# Redesigning a minibinder for a Knr4/Smi1-like domain-containing protein

The target is a Knr4/Smi1-like domain-containing protein from Selenomonas. Every structure and effect described here is computed by a structure prediction model, not measured, and real binding may differ.

Target sequence: MNDFSWLKKCSYNEYGYDNYNPEYKHRFLQQNEEKIEAEEKRMNRKFPGELRDFYLQIGAGSLCIFNHDNHDEIMQPEDVVNFILGEDYFETCSYRDEVNMNTTMVFFSLGDDVYFSLDLSQMDKDGICPIVAYPEYEPIVLAYSLKEFIMKMEKKLDFYEELL

Starting minibinder sequence: RRRRRRRRRRRYRRFSREEIREFFYEMFYRYFGSGDRRERSRRRFLDFLEAHYDDGYYSEYQLYRIARDALDFIEEEE

Structure prediction before any mutation:
Amino acid sequence: MNDFSWLKKCSYNEYGYDNYNPEYKHRFLQQNEEKIEAEEKRMNRKFPGELRDFYLQIGAGSLCIFNHDNHDEIMQPEDVVNFILGEDYFETCSYRDEVNMNTTMVFFSLGDDVYFSLDLSQMDKDGICPIVAYPEYEPIVLAYSLKEFIMKMEKKLDFYEELL
Amino acid sequence: RRRRRRRRRRRYRRFSREEIREFFYEMFYRYFGSGDRRERSRRRFLDFLEAHYDDGYYSEYQLYRIARDALDFIEEEE
């Protein structure tokens, strides 16, 4: 099981928390297993193990919330599946045309039609996938696990901007 | 050059309190349709948002997610 417990010490886990704490970087909404299982049924597949562990231990939501220029989001299970199916918010999302849903799972939103994905084709036996971006003409590997991706974000909020 | 065209420095813009409320009214209307229950639920929805969120920089996805979470919270409380 992949361990994300360090995030509990630096994350808000409530709606709209506005009391400033300089040690708290993120805001996550906890996800329960029943909701995760319902979404797996909707897409007729399982979430990769590392992402599923993150949802159960931590949740989903906003990375680095006190930098008002970047409110980057780990998407809730419902939204990951809505992206796959082209439903709700993603009904008119043109980026869906640029994604192979069989080999990628979009899980991270930067807003303005920019997303990062798990590379499902490179998933290891423990359910760990590389994190990739698909700019206009080639994939770019941002990290080799969700844990590494989050740690990179914690150290340098916009580390990926140099790569994109 | 194509990487730069896909990377935008300001993926967020500042939304006024009024713009945020208008977006949330539209979301509420989409998901609640009954009259009398609508007024009580609308009040709870707006009270939740007023207590937890203010004007600031947001992406459109963030605003959607915030509103969706508020709707889910209200439904679970019933």
């Amino acid at each position: 099981m992949n361990d994300f417990s360090w995030l509990k010490k630096c994350s808000y886990n409530e709606y709209g928390y506005d009391n400033y704490n300089p040690e708290y970087k993120h805001r996550f909404l906890q996800q329960n297993e029943e909701k995760i299982e319902a979404e797996e049924k909707r897409m007729n597949r399982k979430f990769p193990g590392e992402l599923r562990d993150f949802y159960l231990q931590i949740g989903a939501g906003s990375l680095c919330i006190f930098n008002h220029d970047n409110h980057d989001e780990i998407m809730q299970p419902e939204d990951v599946v809505n992206f796959i199916l082209g439903e709700d918010y993603f009904e008119t999302c043109s980026y869906r045309d640029e994604v192979n849903m069989n080999t990628t799972m979009v899980f991270f939103s930067l807003g303005d039609d920019v997303y990062f994905s798990l590379d499902l084709s490179q998933m290891d036996k423990d359910g760990i996938c590389p994190i990739v971006a698909y700019p206009e003409y080639e994939p770019i590997v941002l990290a080799y696990s969700l844990k590494e991706f989050i740690m990179k974000m914690e150290k340098k909020l916009d580390f990926y901007e140099e790569l994109l | 050059r194509r990487r730069r065209r896909r990377r935008r420095r300001r993926r967020y813009r500042r939304f006024s309190r009024e713009e945020i409320r208008e977006f949330f009214y539209e979301m509420f209307y989409r998901y609640f349709g009954s009259g009398d229950r609508r007024e009580r639920s609308r009040r709870r929805f707006l009270d939740f948002l007023e207590a937890h969120y203010d004007d600031g920089y947001y992406s459109e996805y963030q605003l959607y997610r915030i509103a969706r979470d508020a709707l889910d919270f209200i439904e679970e409380e019933e």

## Arg7Asn with Arg65His

This design changes Arg7, in the binder's N-terminal loop, to Asn, and Arg65, in its third helix, to His. It is predicted to bind much worse than the starting design, which stays the best design so far. There, binder Arg7 forms a salt bridge with target Glu161 and packs on target Leu164. Binder Arg65 lies against target Gln76 and Asp79 and forms salt bridges with target Glu78 and Asp79. The new complex has no reliable predicted placement, so its contacts cannot be read. Losing positive charge opposite acidic residues may explain this, but the two substitutions cannot be separated.

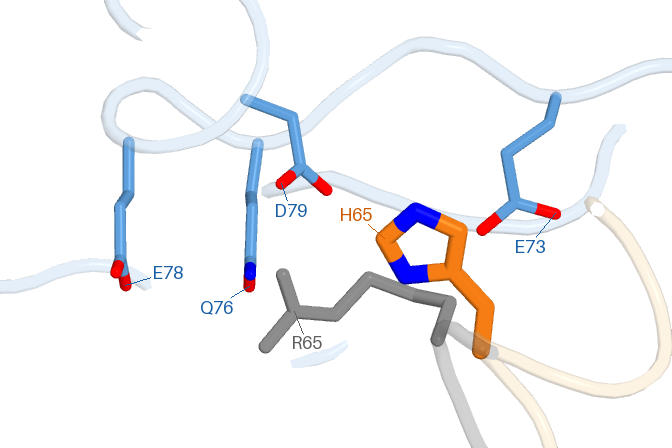
Arg65His with target Glu73, Gln76, Glu78 and Asp79; the old side chain is gray, the new one orange and the target's residues blue. Throughout, dashed lines are the polar contacts of just the one model drawn; the text goes by what most predictions agree on, which may be fewer bonds.

## Arg65Ile

Here Arg65Ile stands alone, and the calculation strongly disfavors it against the best design so far, which is kept. Arg65 faces the acidic pair Glu78 and Asp79 on the target. Ile is greasy and uncharged, so it can form neither salt bridge, and the model no longer places the binder with confidence. The likely reason is the missing charge, and this time no second substitution clouds the reading.

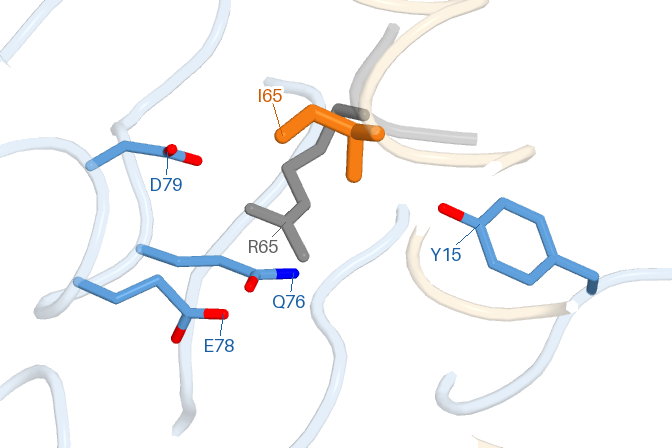
Arg65Ile, with target Tyr15, Gln76, Glu78 and Asp79.

## Arg65Met

Another single substitution, Arg65Met, is predicted to impair binding severely, and the best design so far is unchanged. Met is long and flexible, closer to Arg in reach than Ile is, yet it too is uncharged. Again the predicted complex is too uncertain to show new contacts. Length alone does not seem to replace a positive charge beside target Glu78 and Asp79.

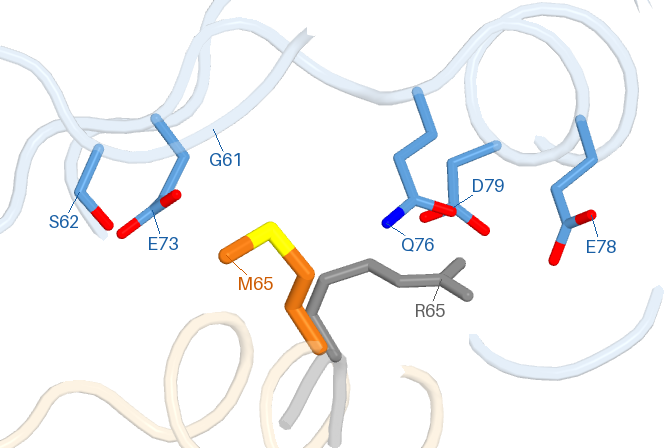
Arg65Met, with target Gly61, Ser62, Glu73, Gln76, Glu78 and Asp79.

## Glu60Asp with Arg65Gln

This design pairs Glu60Asp with Arg65Gln, both in the third helix, and underperforms the best design so far by a wide margin in silico. It is not carried forward. Binder Glu60 only grazes target Tyr89 beforehand, whereas Arg65 holds its two salt bridges. Gln is polar but neutral, so polarity without charge may not be enough near this acidic patch. No dependable placement emerges, and the share owed to Glu60Asp is unknown.

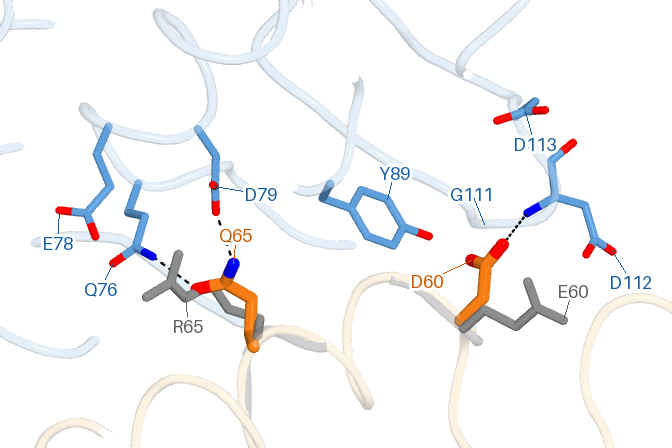
Arg65Gln and Glu60Asp, with target Gln76, Glu78, Asp79, Tyr89, Gly111, Asp112 and Asp113.

## Tyr31His with Tyr61Gln

Tyr31His, in the first helix, joins Tyr61Gln, in the third. The design is predicted to bind worse than the best design so far, which stands. Tyr31 has only slight contact with target Asp88, and His31 has none that lasts. Tyr61 is much busier: it packs on target Glu73, Met75, Asp79, Tyr89, Phe90 and Ser109, hydrogen-bonds to Asp79, and makes a backbone hydrogen bond to Tyr89. Gln61 keeps that backbone bond and gains a hydrogen bond to Ser109, but packs only on Tyr89 and Phe90. The binder also shifts, and neighboring Gln62 loses its contacts with target Glu73. Gln lacks an aromatic ring, which may account for the reduced packing.

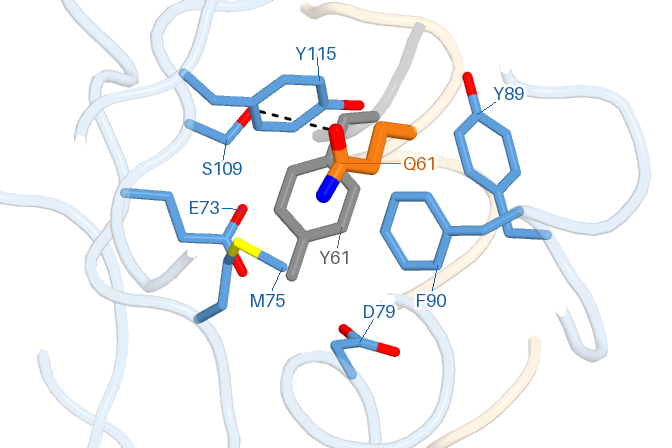
Tyr61Gln, with target Glu73, Met75, Asp79, Tyr89, Phe90, Ser109 and Tyr115.

## Arg7Lys with Arg65Ala

Arg7Lys and Arg65Ala are made together, and the calculation disfavors the result heavily; the best design so far remains in place. Lys7 keeps the positive charge that Arg7 directs at target Glu161. Ala65, by contrast, is small and neutral and cannot reproduce the salt bridges to target Glu78 and Asp79. That loss may dominate, although the model offers no trustworthy pose in which to check either residue.

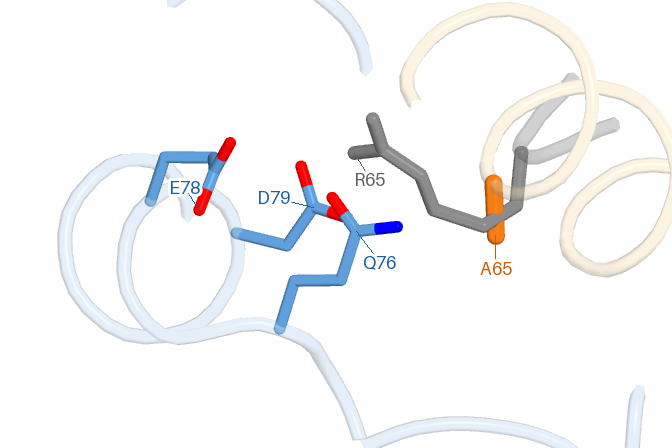
Arg65Ala, with target Gln76, Glu78 and Asp79.

## Arg8Gln with Tyr61Glu

With Arg8Gln in the N-terminal loop and Tyr61Glu in the third helix, the design is predicted to bind much worse, and the best design so far is retained. Arg8 has no lasting target contact beforehand, while Tyr61 has its broad aromatic packing. Glu61 would bring negative charge to a site that includes target Glu73 and Asp79, so repulsion is a plausible cause. The position of the binder is left unresolved, and the two effects stay entangled.

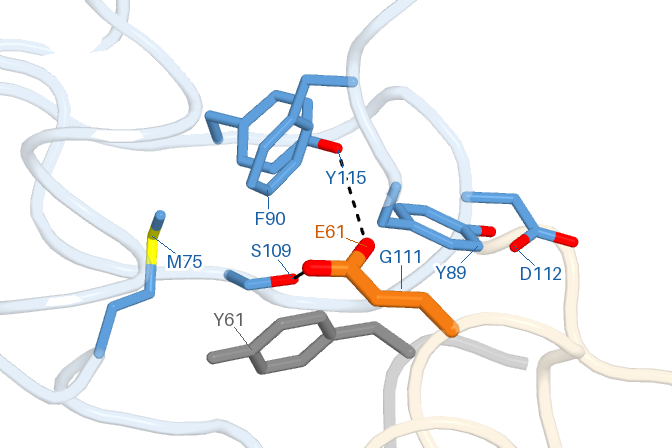
Tyr61Glu, with target Met75, Tyr89, Phe90, Ser109, Gly111, Asp112 and Tyr115.

## His52Ala with Glu76Gln

His52Ala, in the second helix, is combined with Glu76Gln, in the third. Predicted binding is essentially unchanged, and the best design so far is not replaced. His52 lightly touches target Tyr15 and Gly16; Ala52 instead packs on Tyr17. Gln76 is neutral and loses the salt bridge that Glu76 makes with target Lys35. As the binder shifts, its Arg3 and Arg8 gain packing on target Tyr137 and Tyr160 respectively. These gains may offset the loss, so neither original side chain looks essential here.

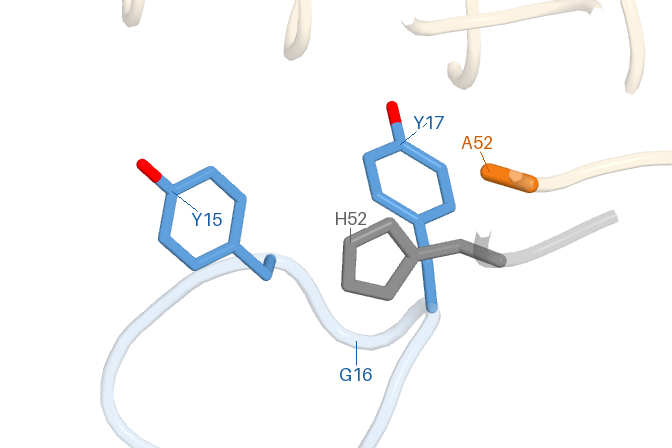
His52Ala, with target Tyr15, Gly16 and Tyr17.

## Arg3Leu with Arg65Met

Arg3Leu, in the N-terminal loop, accompanies a second appearance of Arg65Met, and the pair is predicted to impair binding greatly. The best design so far holds. Arg3 uses its side chain to hydrogen-bond to the backbone of target Leu163, something Leu cannot do. But Arg65Met does comparable harm by itself, so this result says little about position 3. Once more, no firm pose is predicted.

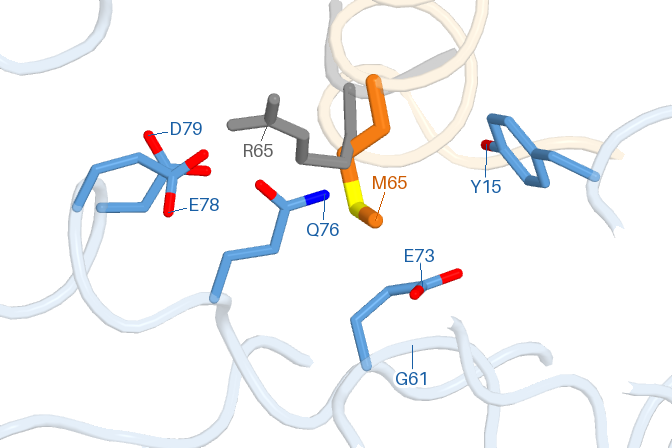
Arg65Met, with target Tyr15, Gly61, Glu73, Gln76, Glu78 and Asp79.

## Tyr12Leu

Tyr12Leu, a single substitution in the N-terminal loop, is predicted to improve binding and becomes the best design so far. Tyr12 packs on target Asp69, Asn70 and His71, and its side chain hydrogen-bonds to the backbone of His71. Leu12 still packs on Asp69 and His71, but gives up the Asn70 contact and the hydrogen bond. The listed contacts therefore do not explain the gain; they show only that a smaller greasy side chain is tolerated here.

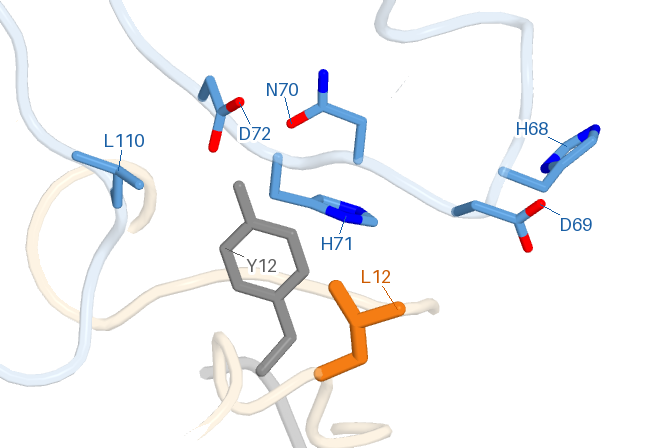
Tyr12Leu, with target His68, Asp69, Asn70, His71, Asp72 and Leu110.

## Tyr57His

On the Leu12 background, Tyr57His changes the second strand and is predicted to bind worse. It is set aside. In the best design so far, the backbone of Tyr57 hydrogen-bonds to target His71. That bond is absent with His57, which makes only light contact with target His68, Asp69 and Asn70. The binder shifts, and its Tyr53 loses a hydrogen bond to the backbone of target Gly16 along with packing on Gly16 and Tyr17. The smaller ring may hold this edge less firmly.

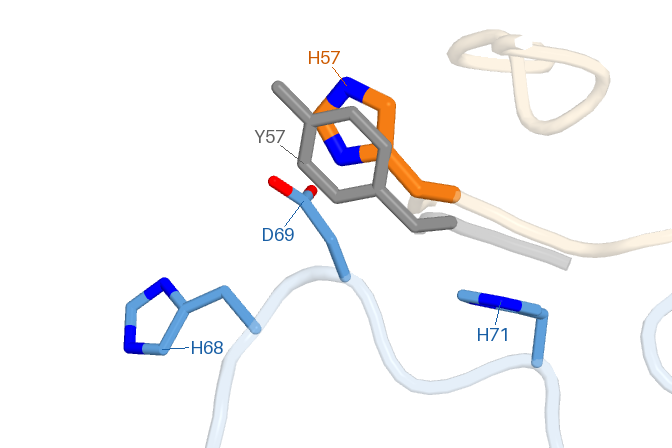
Tyr57His, with target His68, Asp69 and His71.

## His52Leu with Tyr57Arg

His52Leu and Tyr57Arg together underperform the best design so far in silico, so neither is kept. Arg57 preserves the backbone hydrogen bond to target His71, which means that losing this bond cannot be the cause. Leu52, however, loses the packing of His52 on target Tyr15, and after a shift binder Phe48 leaves Tyr15 too. Binder Arg65 gains a salt bridge with target Glu73, evidently without compensating. Weaker aromatic contact around Tyr15 may contribute.

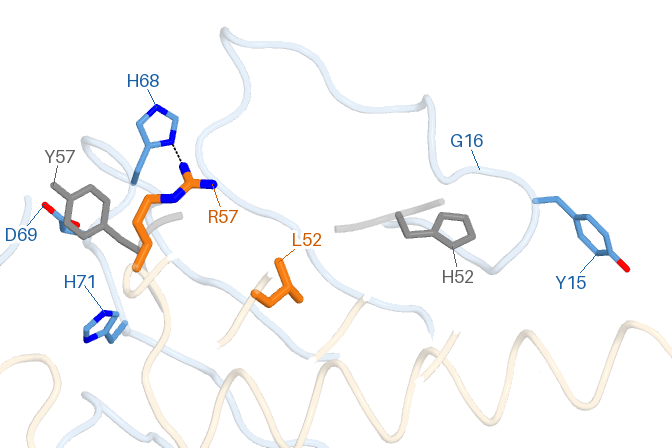
Tyr57Arg and His52Leu, with target Tyr15, Gly16, His68, Asp69 and His71.

## Gly33Lys with Gln62Phe

Gly33Lys, in a loop, and Gln62Phe, in the third helix, are favored by the calculation, and both carry forward in the new best design so far. Residue 33 has no lasting target contact before or after. Gln62 packs on target His71 and Glu73 and hydrogen-bonds to Glu73; Phe62 keeps the packing but not the bond. The binder shifts, bringing its Tyr58 onto His71 and its Arg11 onto Val114, while its Tyr53 leaves Gly16. An aromatic ring may suit packing beside His71, but the pair shares the credit.

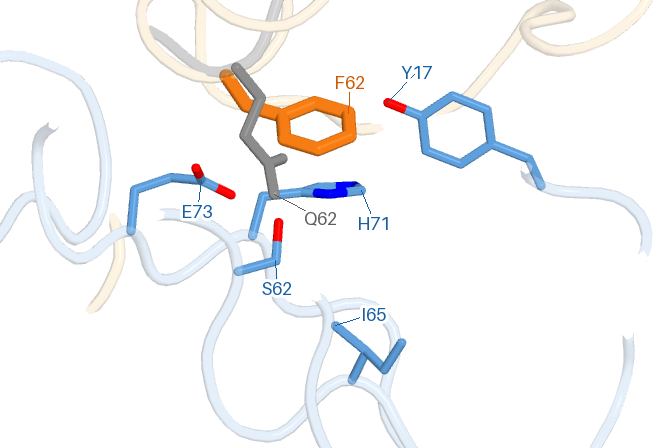
Gln62Phe, with target Tyr17, Ser62, Ile65, His71 and Glu73.

## Arg7Trp with Tyr61Thr

Arg7Trp is tried with Tyr61Thr, and the design is predicted to bind far worse than the best design so far, which is kept. By this stage Arg7 has no lasting target contact, but Tyr61 retains its full packing and its hydrogen bonds to target Asp79 and Tyr89. Thr61 is small and has no ring, so it probably cannot fill the same space. The model reaches no confident arrangement, and Trp7 may also play a part.

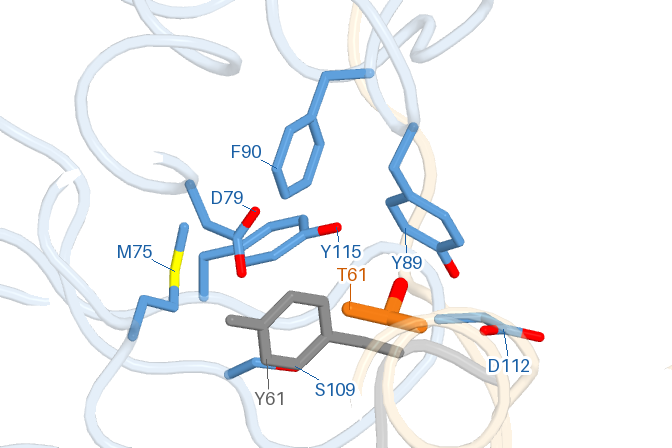
Tyr61Thr, laid onto the earlier design's pose, with target Met75, Asp79, Tyr89, Phe90, Ser109, Asp112 and Tyr115.

## Tyr61Phe with Tyr64Val

Tyr61Phe and Tyr64Val, both in the third helix, are predicted to impair binding badly; the best design so far does not change. Phe61 keeps the ring but lacks the hydroxyl, so it cannot replace the side-chain hydrogen bond to target Asp79. Val64 removes the ring that packs on target Tyr89. Either loss could matter, and without a credible pose they cannot be ranked.

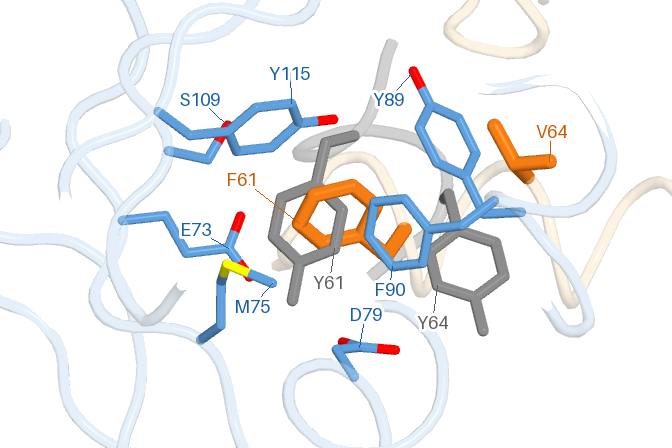
Tyr61Phe and Tyr64Val, with target Glu73, Met75, Asp79, Tyr89, Phe90, Ser109 and Tyr115.

## Arg9His with Phe62Gly

Arg9His, in the N-terminal loop, and Phe62Gly are strongly disfavored by the calculation and go no further. Arg9 brushes target Val114, Tyr160 and Glu161, and His9 has no steady contact. Phe62 packs on target His71 and Glu73, whereas Gly62 merely grazes Glu73. Binder Tyr58 also leaves His71, even as binder Arg65 gains salt bridges with Glu78 and Asp79. Removing the whole side chain at 62 may open a gap, though Arg9His could add to the damage.

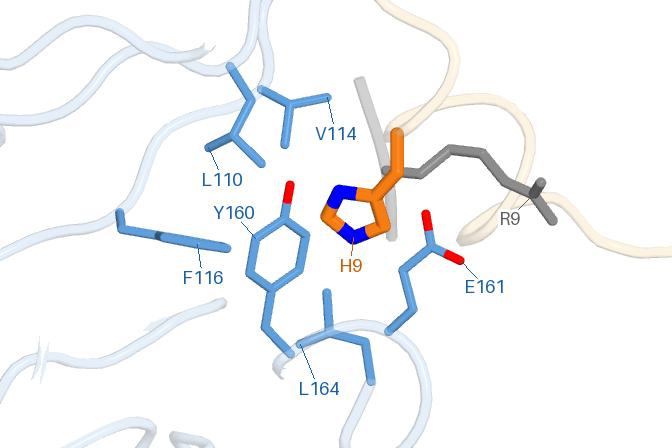
Arg9His, with target Leu110, Val114, Phe116, Tyr160, Glu161 and Leu164.

## Arg5Tyr with Glu60Pro

Arg5Tyr, in the N-terminal loop, and Glu60Pro, in the third helix, outperform the best design so far in silico, and both are carried forward. Arg5 has no steady target contact; Tyr5 packs on target Val114, Phe116, Ala133, Pro135 and Leu164. Glu60 sits near target Asp112, where like charges should repel, and Pro60 keeps the packing without the charge. Binder Arg11 also gains hydrogen bonds to Tyr160 and the backbone of Leu110. Greasy contact and relieved repulsion are both plausible reasons, and the result does not apportion them.

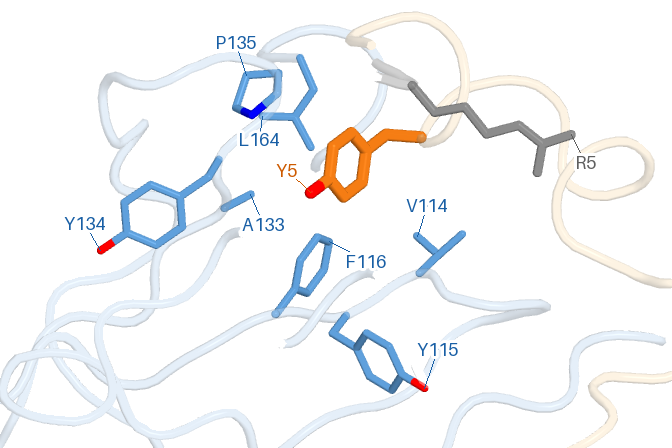
Arg5Tyr, with the old binder laid onto the new pose, and target Val114, Tyr115, Phe116, Ala133, Tyr134, Pro135 and Leu164.

## Leu12Arg with Asp69Tyr

Leu12Arg, in the N-terminal loop, and Asp69Tyr, in the third helix, are predicted to bind much worse than the best design so far, and are dropped. Arg12 still packs on target His71 and adds hydrogen bonds to Asn70 and the backbone of Leu110. Tyr69 packs on target Tyr15 and Leu29 but loses Asp69's hydrogen bond to Gln76. Elsewhere, binder Pro60 leaves Asp112 and Arg11 loses its bond to the Leu110 backbone. These mixed changes do not clearly explain so large a drop.

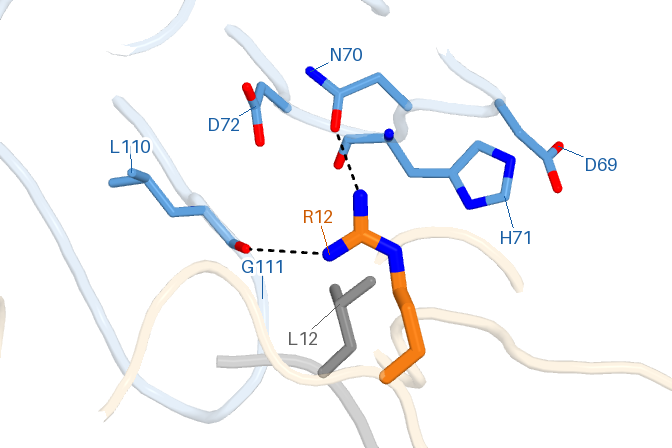
Leu12Arg, with target Asp69, Asn70, His71, Asp72, Leu110 and Gly111.

## The best design overall

The best design overall is the one with Arg5Tyr and Glu60Pro, which also carries Tyr12Leu, Gly33Lys and Gln62Phe. It is predicted to bind much better than the starting design.

Final minibinder sequence: RRRRYRRRRRRLRRFSREEIREFFYEMFYRYFKSGDRRERSRRRFLDFLEAHYDDGYYSPYFLYRIARDALDFIEEEE

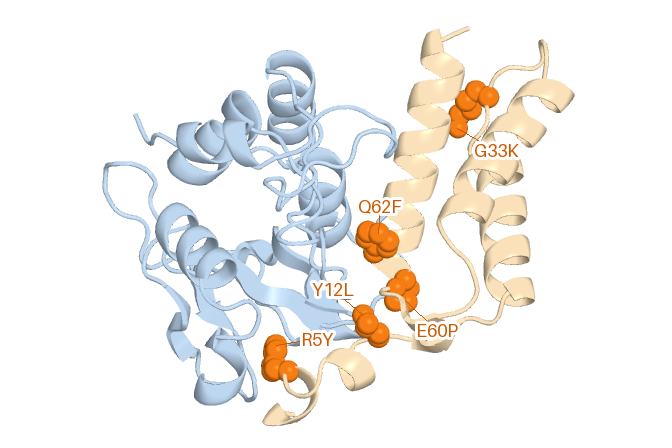
The whole final complex, with the target pale blue, the binder pale orange, and the side chains that differ from the start as orange spheres.

## What this target wants from a binder

The predictions favor a third helix that combines charge with aromatic packing. Position 65 gives the clearest lesson: keep Arg facing target Glu78 and Asp79. Ile and Met each fail alone, and His, Gln and Ala fail in combinations; Lys is untested. Position 61 appears to want Tyr, against target Met75, Tyr89 and Phe90 and near Asp79. Gln, Glu, Thr and Phe all do worse there, though always alongside another substitution.

Position 62 seems to suit Phe beside target His71 and Glu73, and Gly is best avoided, but both results come from pairs. In the N-terminal loop, Leu at 12 is favored on its own, while Arg there fails only together with Asp69Tyr. Tyr at 5 offers a good match to the greasy surface around target Val114, Phe116 and Pro135, and Pro at 60 avoids negative charge near Asp112; these two share one gain. On the second strand, Tyr57 is worth keeping, since His alone is predicted to bind worse.

Positions 52 and 76 look more forgiving, at least for Ala and Gln made together. Above all, the predictions advise against giving up positive charge opposite the target's acidic patch, or aromatic bulk where the third helix meets its rings.